The target is a DUF1292 domain-containing protein from Eubacteriales: MEEGTVVYYLDEDAVHSGRVIDVTPENGGFTFSIDSYGACEGPYVIASGQIGKTVFFSEKEAEDRLGI

The starting binder is a nanobody of 125 residues: QVQLVETGGGLVQAGGSLRLSCAASGRTFSDYVMAWFRQAPGTEREFVALILGRGKAYYADSVKGRFVISRDNDKNMAYLQMNSLKSEDTAIYYCGAVREDNLYLGGRPRYYDYWGQGTQVTVSS

Computed backbone of the complex, before any changes:
Amino acid sequence: MEEGTVVYYLDEDAVHSGRVIDVTPENGGFTFSIDSYGACEGPYVIASGQIGKTVFFSEKEAEDRLGI
Amino acid sequence: QVQLVETGGGLVQAGGSLRLSCAASGRTFSDYVMAWFRQAPGTEREFVALILGRGKAYYADSVKGRFVISRDNDKNMAYLQMNSLKSEDTAIYYCGAVREDNLYLGGRPRYYDYWGQGTQVTVSS
Repeated sequence: MEEGTVVYYLDEDAVHSGRVIDVTPENGGFTFSIDSYGACEGPYVIASGQIGKTVFFSEKEAEDRLGI
Repeated sequence: QVQLVETGGGLVQAGGSLRLSCAASGRTFSDYVMAWFRQAPGTEREFVALILGRGKAYYADSVKGRFVISRDNDKNMAYLQMNSLKSEDTAIYYCGAVREDNLYLGGRPRYYDYWGQGTQVTVSS
């Protein structure tokens, strides 16, 4: 995962999008933050293990997981 | 299972300092993200700071440069050093925890699994 990648993520039964920033190596993976202007306030630090569960690289995949 | 207990709250004058502690029970403390949130009457629980297992920290803009989060993994403790306190820092401060491999939107209180009962901080002007 590279900084600047657009991802789609689930929060409060909706799909949101944002740009990946601040990728940091951690035990067993990495963490990253999302630069999002719409959905979240404050630092949105996410474990890489969320990729494929709550964070996706396509909007359609996120919508399918949410059931919309 | 993790139990969290906050201590160190109290009354302090504006411009003063206070150090909060969060004692965690249970094993594998270093596997957890530790965080501080605060809540004033009539408001929602607000993010203050979080610290990853390896020590990288993130802060709310309102506390940057004044507050320092830290942890001691050998003692199962997280700390919040609060300097240059202002009346708007008055709140109940909560310690929260979530496994680092489950960290999600770390500034949102809803994604933390464990909470302490809180400690009151009151800043008089």

The site centers on the target's strand from Val45 to Ala47, which the binder's CDR3 loop grips through backbone hydrogen bonds. To one side lie the target's acidic Asp11 and Glu12. To the other, its Asp22 and Glu26 face the binder's CDR2.

Every structure and outcome here is a computer prediction, and none has been measured. Residues are numbered sequentially along each chain, without an antibody scheme. Each candidate is built on, and compared with, the best design so far, called the working design.

## Positions 103 and 105

Would methionine in place of Leu103 and valine in place of Leu105 change binding? Yes, it is predicted to be far weaker. Both leucines hydrogen-bond through their backbones to the target's central strand, and Leu105 nestles among the target's Tyr9, Asp11, Tyr44 and Ile46. The candidate has no reliable bound structure, so neither substitution can be singled out.

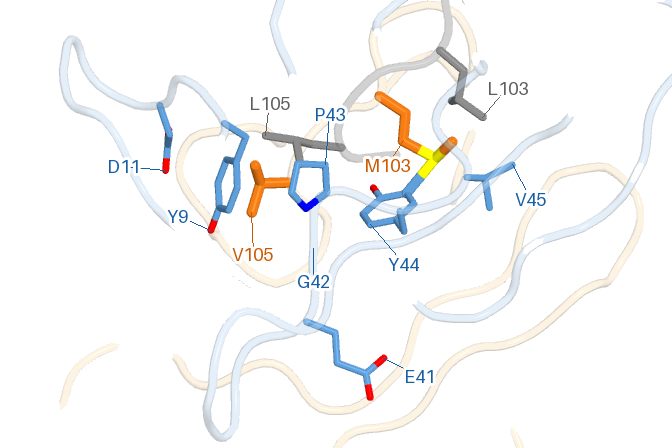
Methionine at 103 and valine at 105 near the target's Tyr9, Asp11, Tyr44 and Val45, with old side chains gray, new ones orange and target residues blue. These views use one predicted model apiece and draw its polar contacts as dashes; the discussion ignores those that don't recur across predictions.

## Position 102

Does leucine in place of Asn102 improve recognition of the target? No, predicted recognition is about the same. Either residue reaches the target's Gln50 through a backbone hydrogen bond, which may explain why the side chain matters little. Asn102 stays.

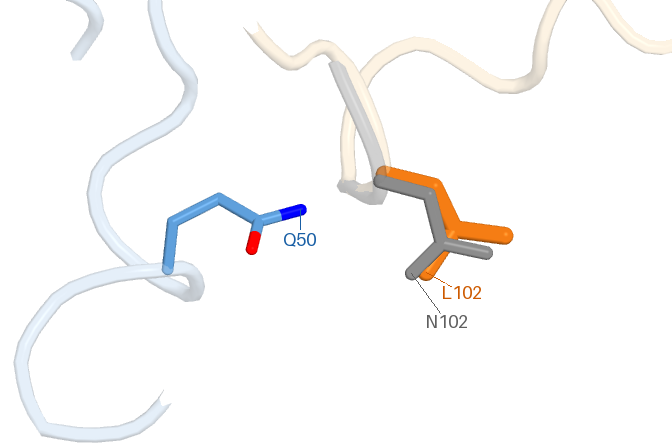
Leucine in place of Asn102, with the target's Gln50.

## Positions 104 and 108

Do phenylalanine in place of Tyr104 and lysine in place of Arg108 sacrifice binding strength? No, predicted strength improves, and this becomes the working design. Without the hydroxyl, the ring gives up hydrogen bonds to the target's backbone at Leu10 and Thr54, but extends its packing to the target's Tyr9, Leu10 and Val55. Lysine keeps arginine's salt bridges to the target's Asp11 and Glu12. A better fit in a largely hydrophobic pocket is plausible, though the substitutions are not tested apart.

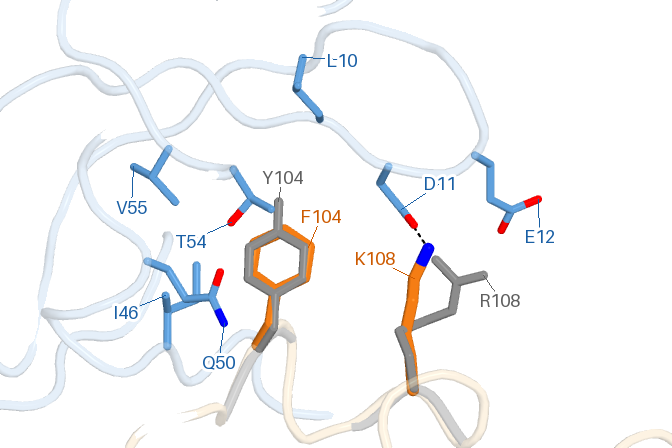
Phenylalanine at 104 and lysine at 108, with the target's Leu10, Asp11, Glu12, Ile46 and Val55.

## Position 111

Would proline in place of Tyr111 make a difference to binding? Yes, modelled binding is far weaker. Tyrosine lies against the target's Asp11 and hydrogen-bonds to it, while proline makes no lasting contact. The binder's Asn102 also loses its bond to the target's Gln50, so proline's rigid backbone may be disturbing the wider loop.

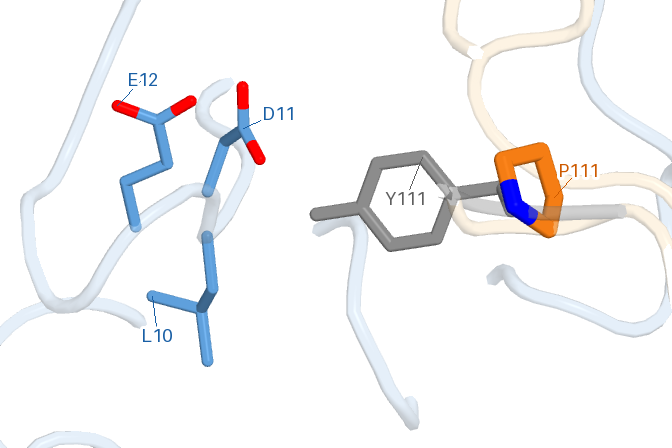
Proline in place of Tyr111, with the target's Leu10, Asp11 and Glu12.

## Positions 50 and 52

Do valine in place of Leu50 and lysine in place of Leu52 give better recognition? No, it is predicted to worsen. Position 50 only grazes the target either way. Lysine adds a salt bridge to the target's Glu26 and a hydrogen bond to its Thr31, but the binder's Arg54 and Lys56 stop packing against the target's Glu26 and Thr24, respectively. The new polar contacts may not repay that loss.

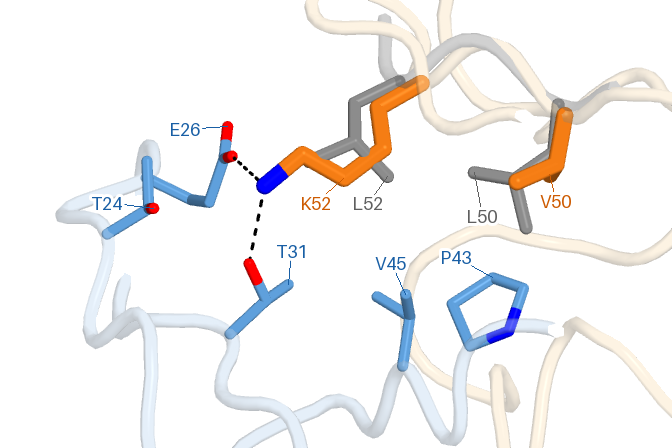
Valine at 50 and lysine at 52, with the target's Thr24, Glu26, Thr31 and Pro43.

## Positions 104 and 107

Do serine in place of Phe104 and alanine in place of Gly107 cost binding strength? Yes, computed strength falls. Small, polar serine only brushes the pocket that phenylalanine fills. Alanine touches the target's Gly42 but lacks glycine's backbone hydrogen bond to its Pro43. Either loss could be responsible.

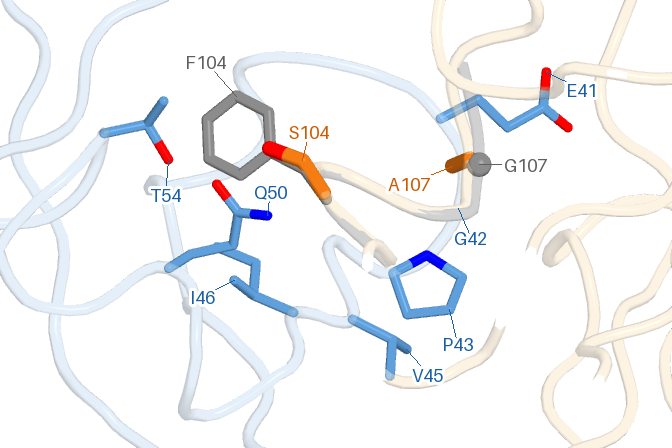
Serine at 104 and alanine at 107, with the target's Gly42, Pro43, Ile46, Gln50 and Thr54.

## Positions 56 and 100

Would tyrosine in place of Lys56 and arginine in place of Glu100 alter binding? Yes, it is expected to weaken. Arginine removes a like-charge pairing with the target's Glu26 and hydrogen-bonds to the backbone of its Asn27. Tyrosine, however, forfeits lysine's salt bridge to the target's Asp22 and hydrogen bond to its Thr24, which may outweigh that relief.

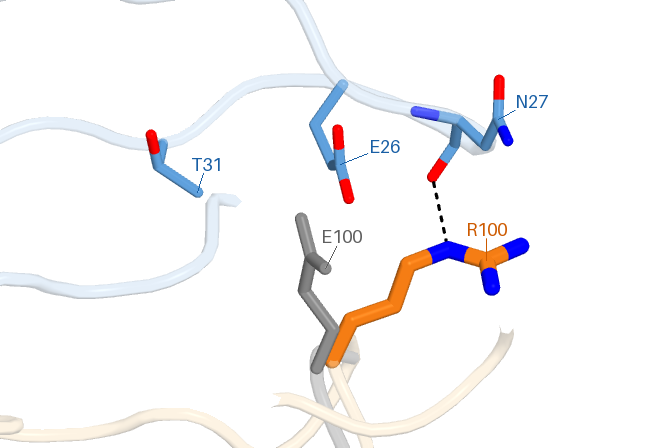
Arginine in place of Glu100, with the target's Glu26, Asn27 and Thr31.

## Positions 54 and 107

Do asparagine in place of Arg54 and isoleucine in place of Gly107 improve recognition? No, predicted recognition declines. Asparagine trades packing against the target's Glu26 for a hydrogen bond, and removes a positive charge from beside it. Isoleucine rests on the target's Pro43 and Tyr44 but, like alanine, lacks the backbone bond to Pro43. Both changes could contribute.

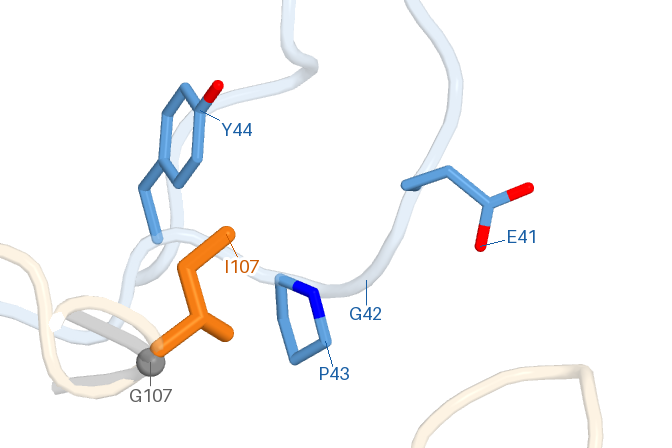
Isoleucine in place of Gly107, with the target's Glu41, Gly42, Pro43 and Tyr44.

## Position 104

Does valine in place of Phe104 give up binding strength? Yes, modelled strength drops. Valine is hydrophobic but apparently too short, and only skims the pocket. Backbone bonds from the binder's Asn102 and Leu105 to the target's Gln50 and Val45 also vanish, suggesting that the ring helps seat its neighbors.

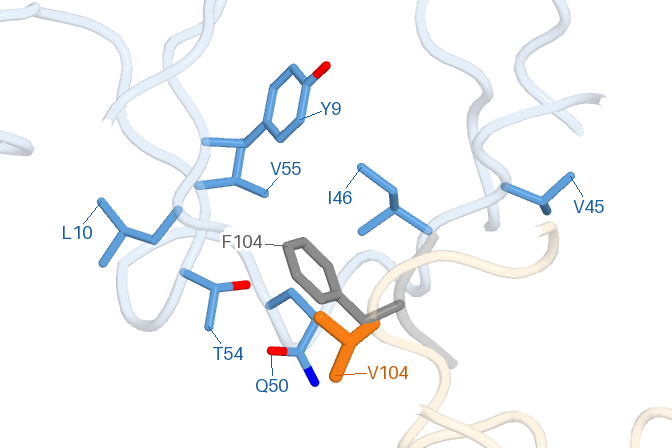
Valine in place of Phe104, with the target's Tyr9, Leu10, Ile46, Gln50 and Thr54.

## Position 58

Would asparagine in place of Tyr58 affect binding? No, the prediction is essentially unchanged. Asparagine still touches the target's Pro43 but loses tyrosine's hydrogen bond to the target's Asp22 and its packing on Val45. The contacts do not explain why this costs so little. Tyr58 stays.

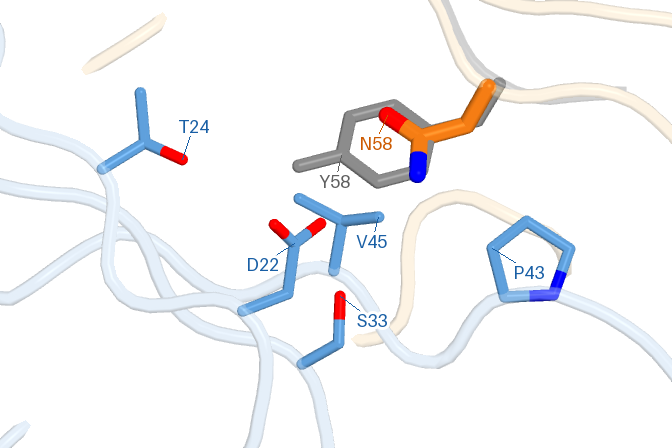
Asparagine in place of Tyr58, with the target's Asp22, Pro43 and Val45.

## Position 108

Does aspartate in place of Lys108 help recognition? No, computed recognition worsens. Lysine forms salt bridges with the target's Asp11 and Glu12, whereas aspartate holds no stable contact, probably because like charges repel. The binder's Tyr111 also stops packing against the target's Asp11.

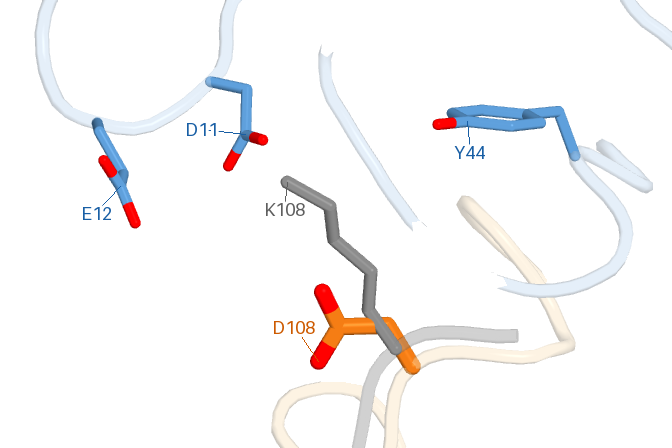
Aspartate in place of Lys108, with the target's Asp11, Glu12 and Tyr44.

## Positions 58 and 105

Do alanine in place of Tyr58 and phenylalanine in place of Leu105 sacrifice strength? Yes, predicted strength falls sharply, and no credible complex emerges. Alanine is too small for tyrosine's contacts, and phenylalanine may crowd leucine's niche by the target's Tyr9 and Ile46. Since asparagine at 58 was just tolerated, suspicion leans toward 105, without proof.

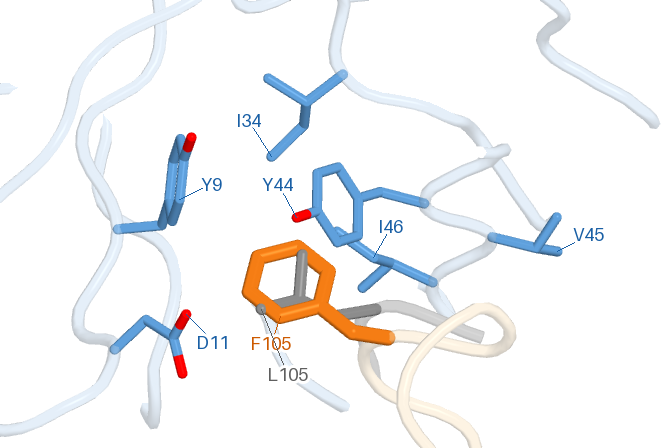
Phenylalanine in place of Leu105, with the target's Tyr9, Asp11, Tyr44 and Ile46.

## Positions 99 and 100

Would asparagine in place of Arg99 and phenylalanine in place of Glu100 shift binding? Yes, it is predicted to strengthen, and both enter the working design. Neither residue at 99 holds a contact with the target. At 100, a negative charge beside the target's Glu26 gives way to a neutral ring lying against its Glu26, Thr31 and Ala47. The binder's Leu50 and Leu103 also gain packing on the target's Val45 and Ile46, respectively, and the binder's Asp101 takes over the backbone bond to the target's Gln50. Less repulsion and more packing are likely reasons, though a contribution from 99 cannot be excluded.

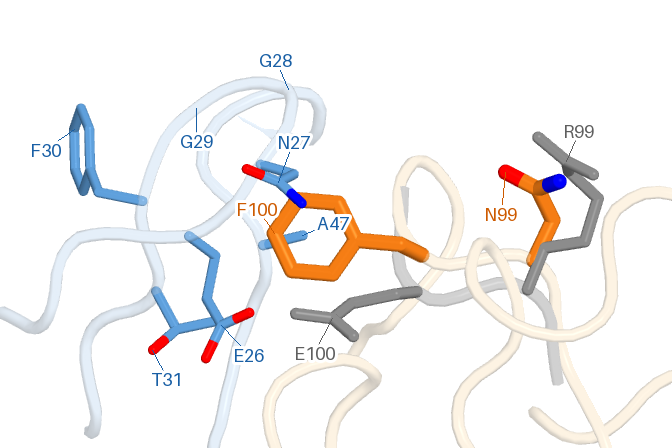
Asparagine at 99 and phenylalanine at 100, with the target's Glu26, Phe30, Thr31 and Ala47.

## Position 107

Does phenylalanine in place of Gly107 improve recognition? Yes, modelled recognition improves, and the substitution is carried forward. The ring spreads across the target's loop from Glu41 to Tyr44, while the backbone bond to the target's Pro43 survives. Alanine and isoleucine, each tried with another substitution, lost that bond. The advantage seems to lie in adding surface while keeping it.

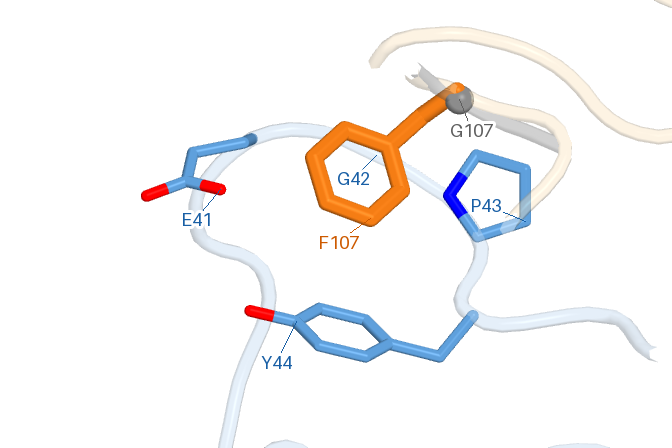
Phenylalanine in place of Gly107, with the target's Glu41, Gly42, Pro43 and Tyr44.

## Position 104 again

Does leucine in place of Phe104 cost strength? Yes, the predicted loss is large. Leucine still meets the target's Ile46, Gln50 and Thr54, but no longer reaches its Tyr9 and Leu10. The binder's Phe107 also loses its backbone bond to the target's Pro43. Hydrophobicity alone seems insufficient in this pocket without a ring's reach.

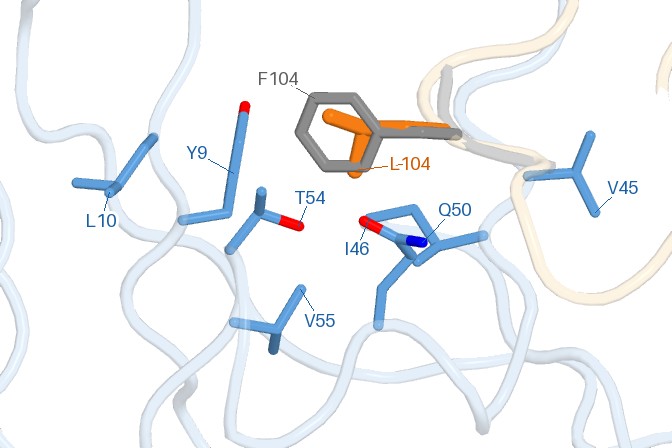
Leucine in place of Phe104, with the target's Tyr9, Leu10, Ile46, Gln50 and Thr54.

## Position 58 again

Would asparagine in place of Tyr58 change binding in the current working design? Yes, computed binding is weaker. The contacts with the target's Asp22 and Val45 go as before, but now the binder's Leu50 also loses its recently gained packing on Val45. That may be why a once neutral substitution carries a cost.

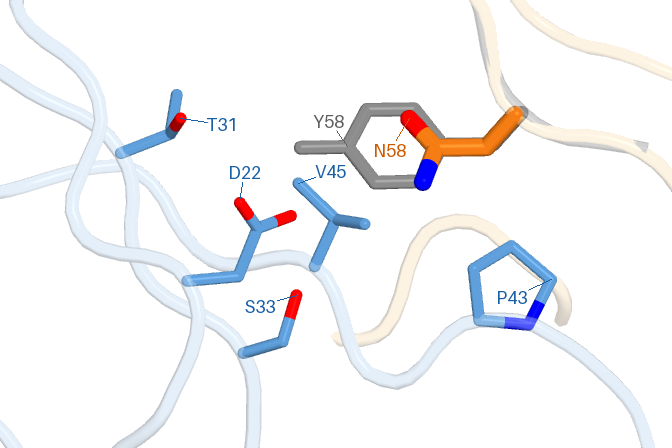
Asparagine in place of Tyr58, with the target's Asp22, Thr31, Pro43 and Val45.

## Positions 58 and 103

Do tryptophan in place of Tyr58 and valine in place of Leu103 improve recognition? No, it is predicted to be much worse. Tryptophan reproduces tyrosine's contacts. The shorter valine keeps its backbone bond to the target's Ala47 but loses the target's Ile46, and the binder's Leu50 comes away from the target's Val45. Looser packing on the central strand may contribute, though these modest changes do not fully explain so large a drop.

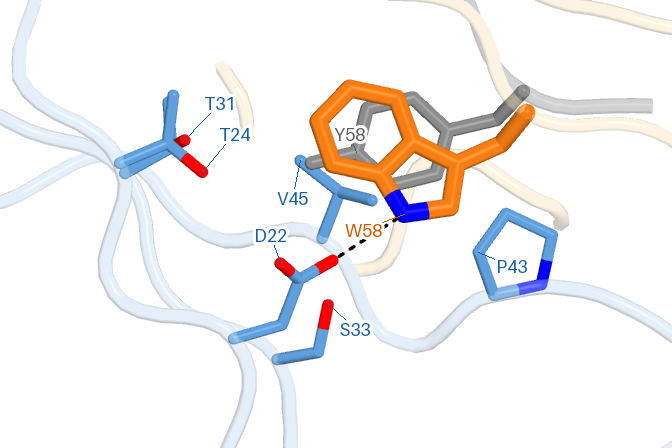
Tryptophan in place of Tyr58, with the target's Asp22, Pro43 and Val45.

## Positions 58 and 111

Do asparagine in place of Tyr58 and serine in place of Tyr111 sacrifice strength? Yes, expected strength falls steeply. Asparagine again loses the target's Asp22 and Val45, serine lets go of its Asp11, and the binder's Leu50, Leu103 and Phe104 all shed some packing. The drop exceeds that from asparagine alone, which suggests, as proline did, that Tyr111 matters.

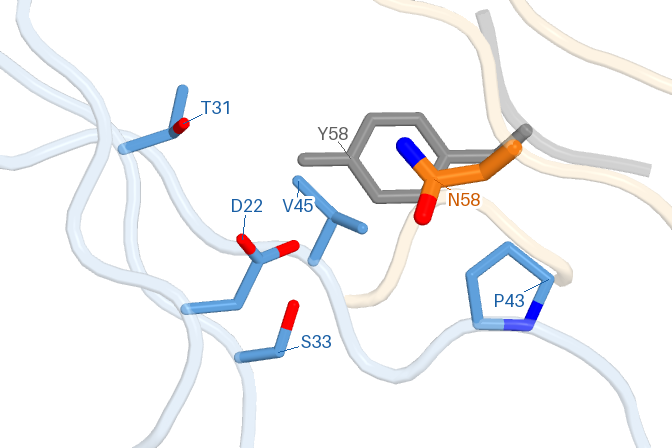
Asparagine in place of Tyr58, with the target's Asp22, Ser33, Pro43 and Val45.

## What the predictions favor

The best design overall carries Asn99, Phe100, Phe104, Phe107 and Lys108, and is predicted to bind far better than the starting nanobody: QVQLVETGGGLVQAGGSLRLSCAASGRTFSDYVMAWFRQAPGTEREFVALILGRGKAYYADSVKGRFVISRDNDKNMAYLQMNSLKSEDTAIYYCGAVNFDNLFLGFKPRYYDYWGQGTQVTVSS

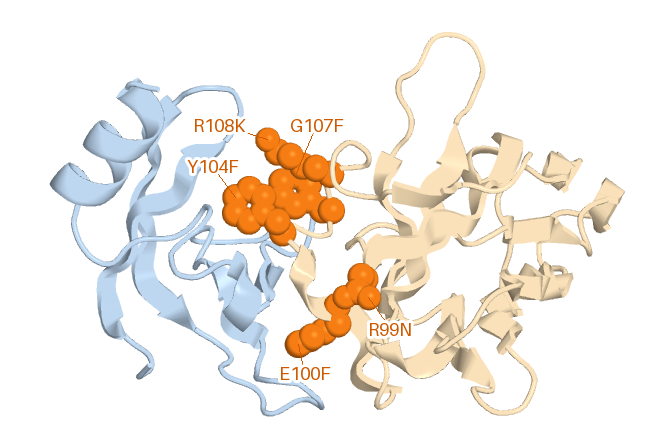
The whole final complex, with the target pale blue, the binder pale orange and side chains that differ from the start as orange spheres.

The predictions favor a CDR3 that keeps its backbone bonds to the target's Pro43, Val45 and Ala47 and surrounds them with hydrophobic packing. In the binder, that means phenylalanine at 104 to fill the pocket and at 107 to cover the neighboring loop. Leucines at 103 and 105 and phenylalanine at 100 are favored too, although those positions were only changed in pairs.

Around this core, the target's acidic residues suit a positive charge at binder position 108 and the hydrogen bonds of Tyr111 and Tyr58, and probably Lys56. Position 102 looks more forgiving. Avoid smaller, nonaromatic side chains at 104, negative charge at 108 and probably at 100, and substitutions that add a contact at the expense of those already in place.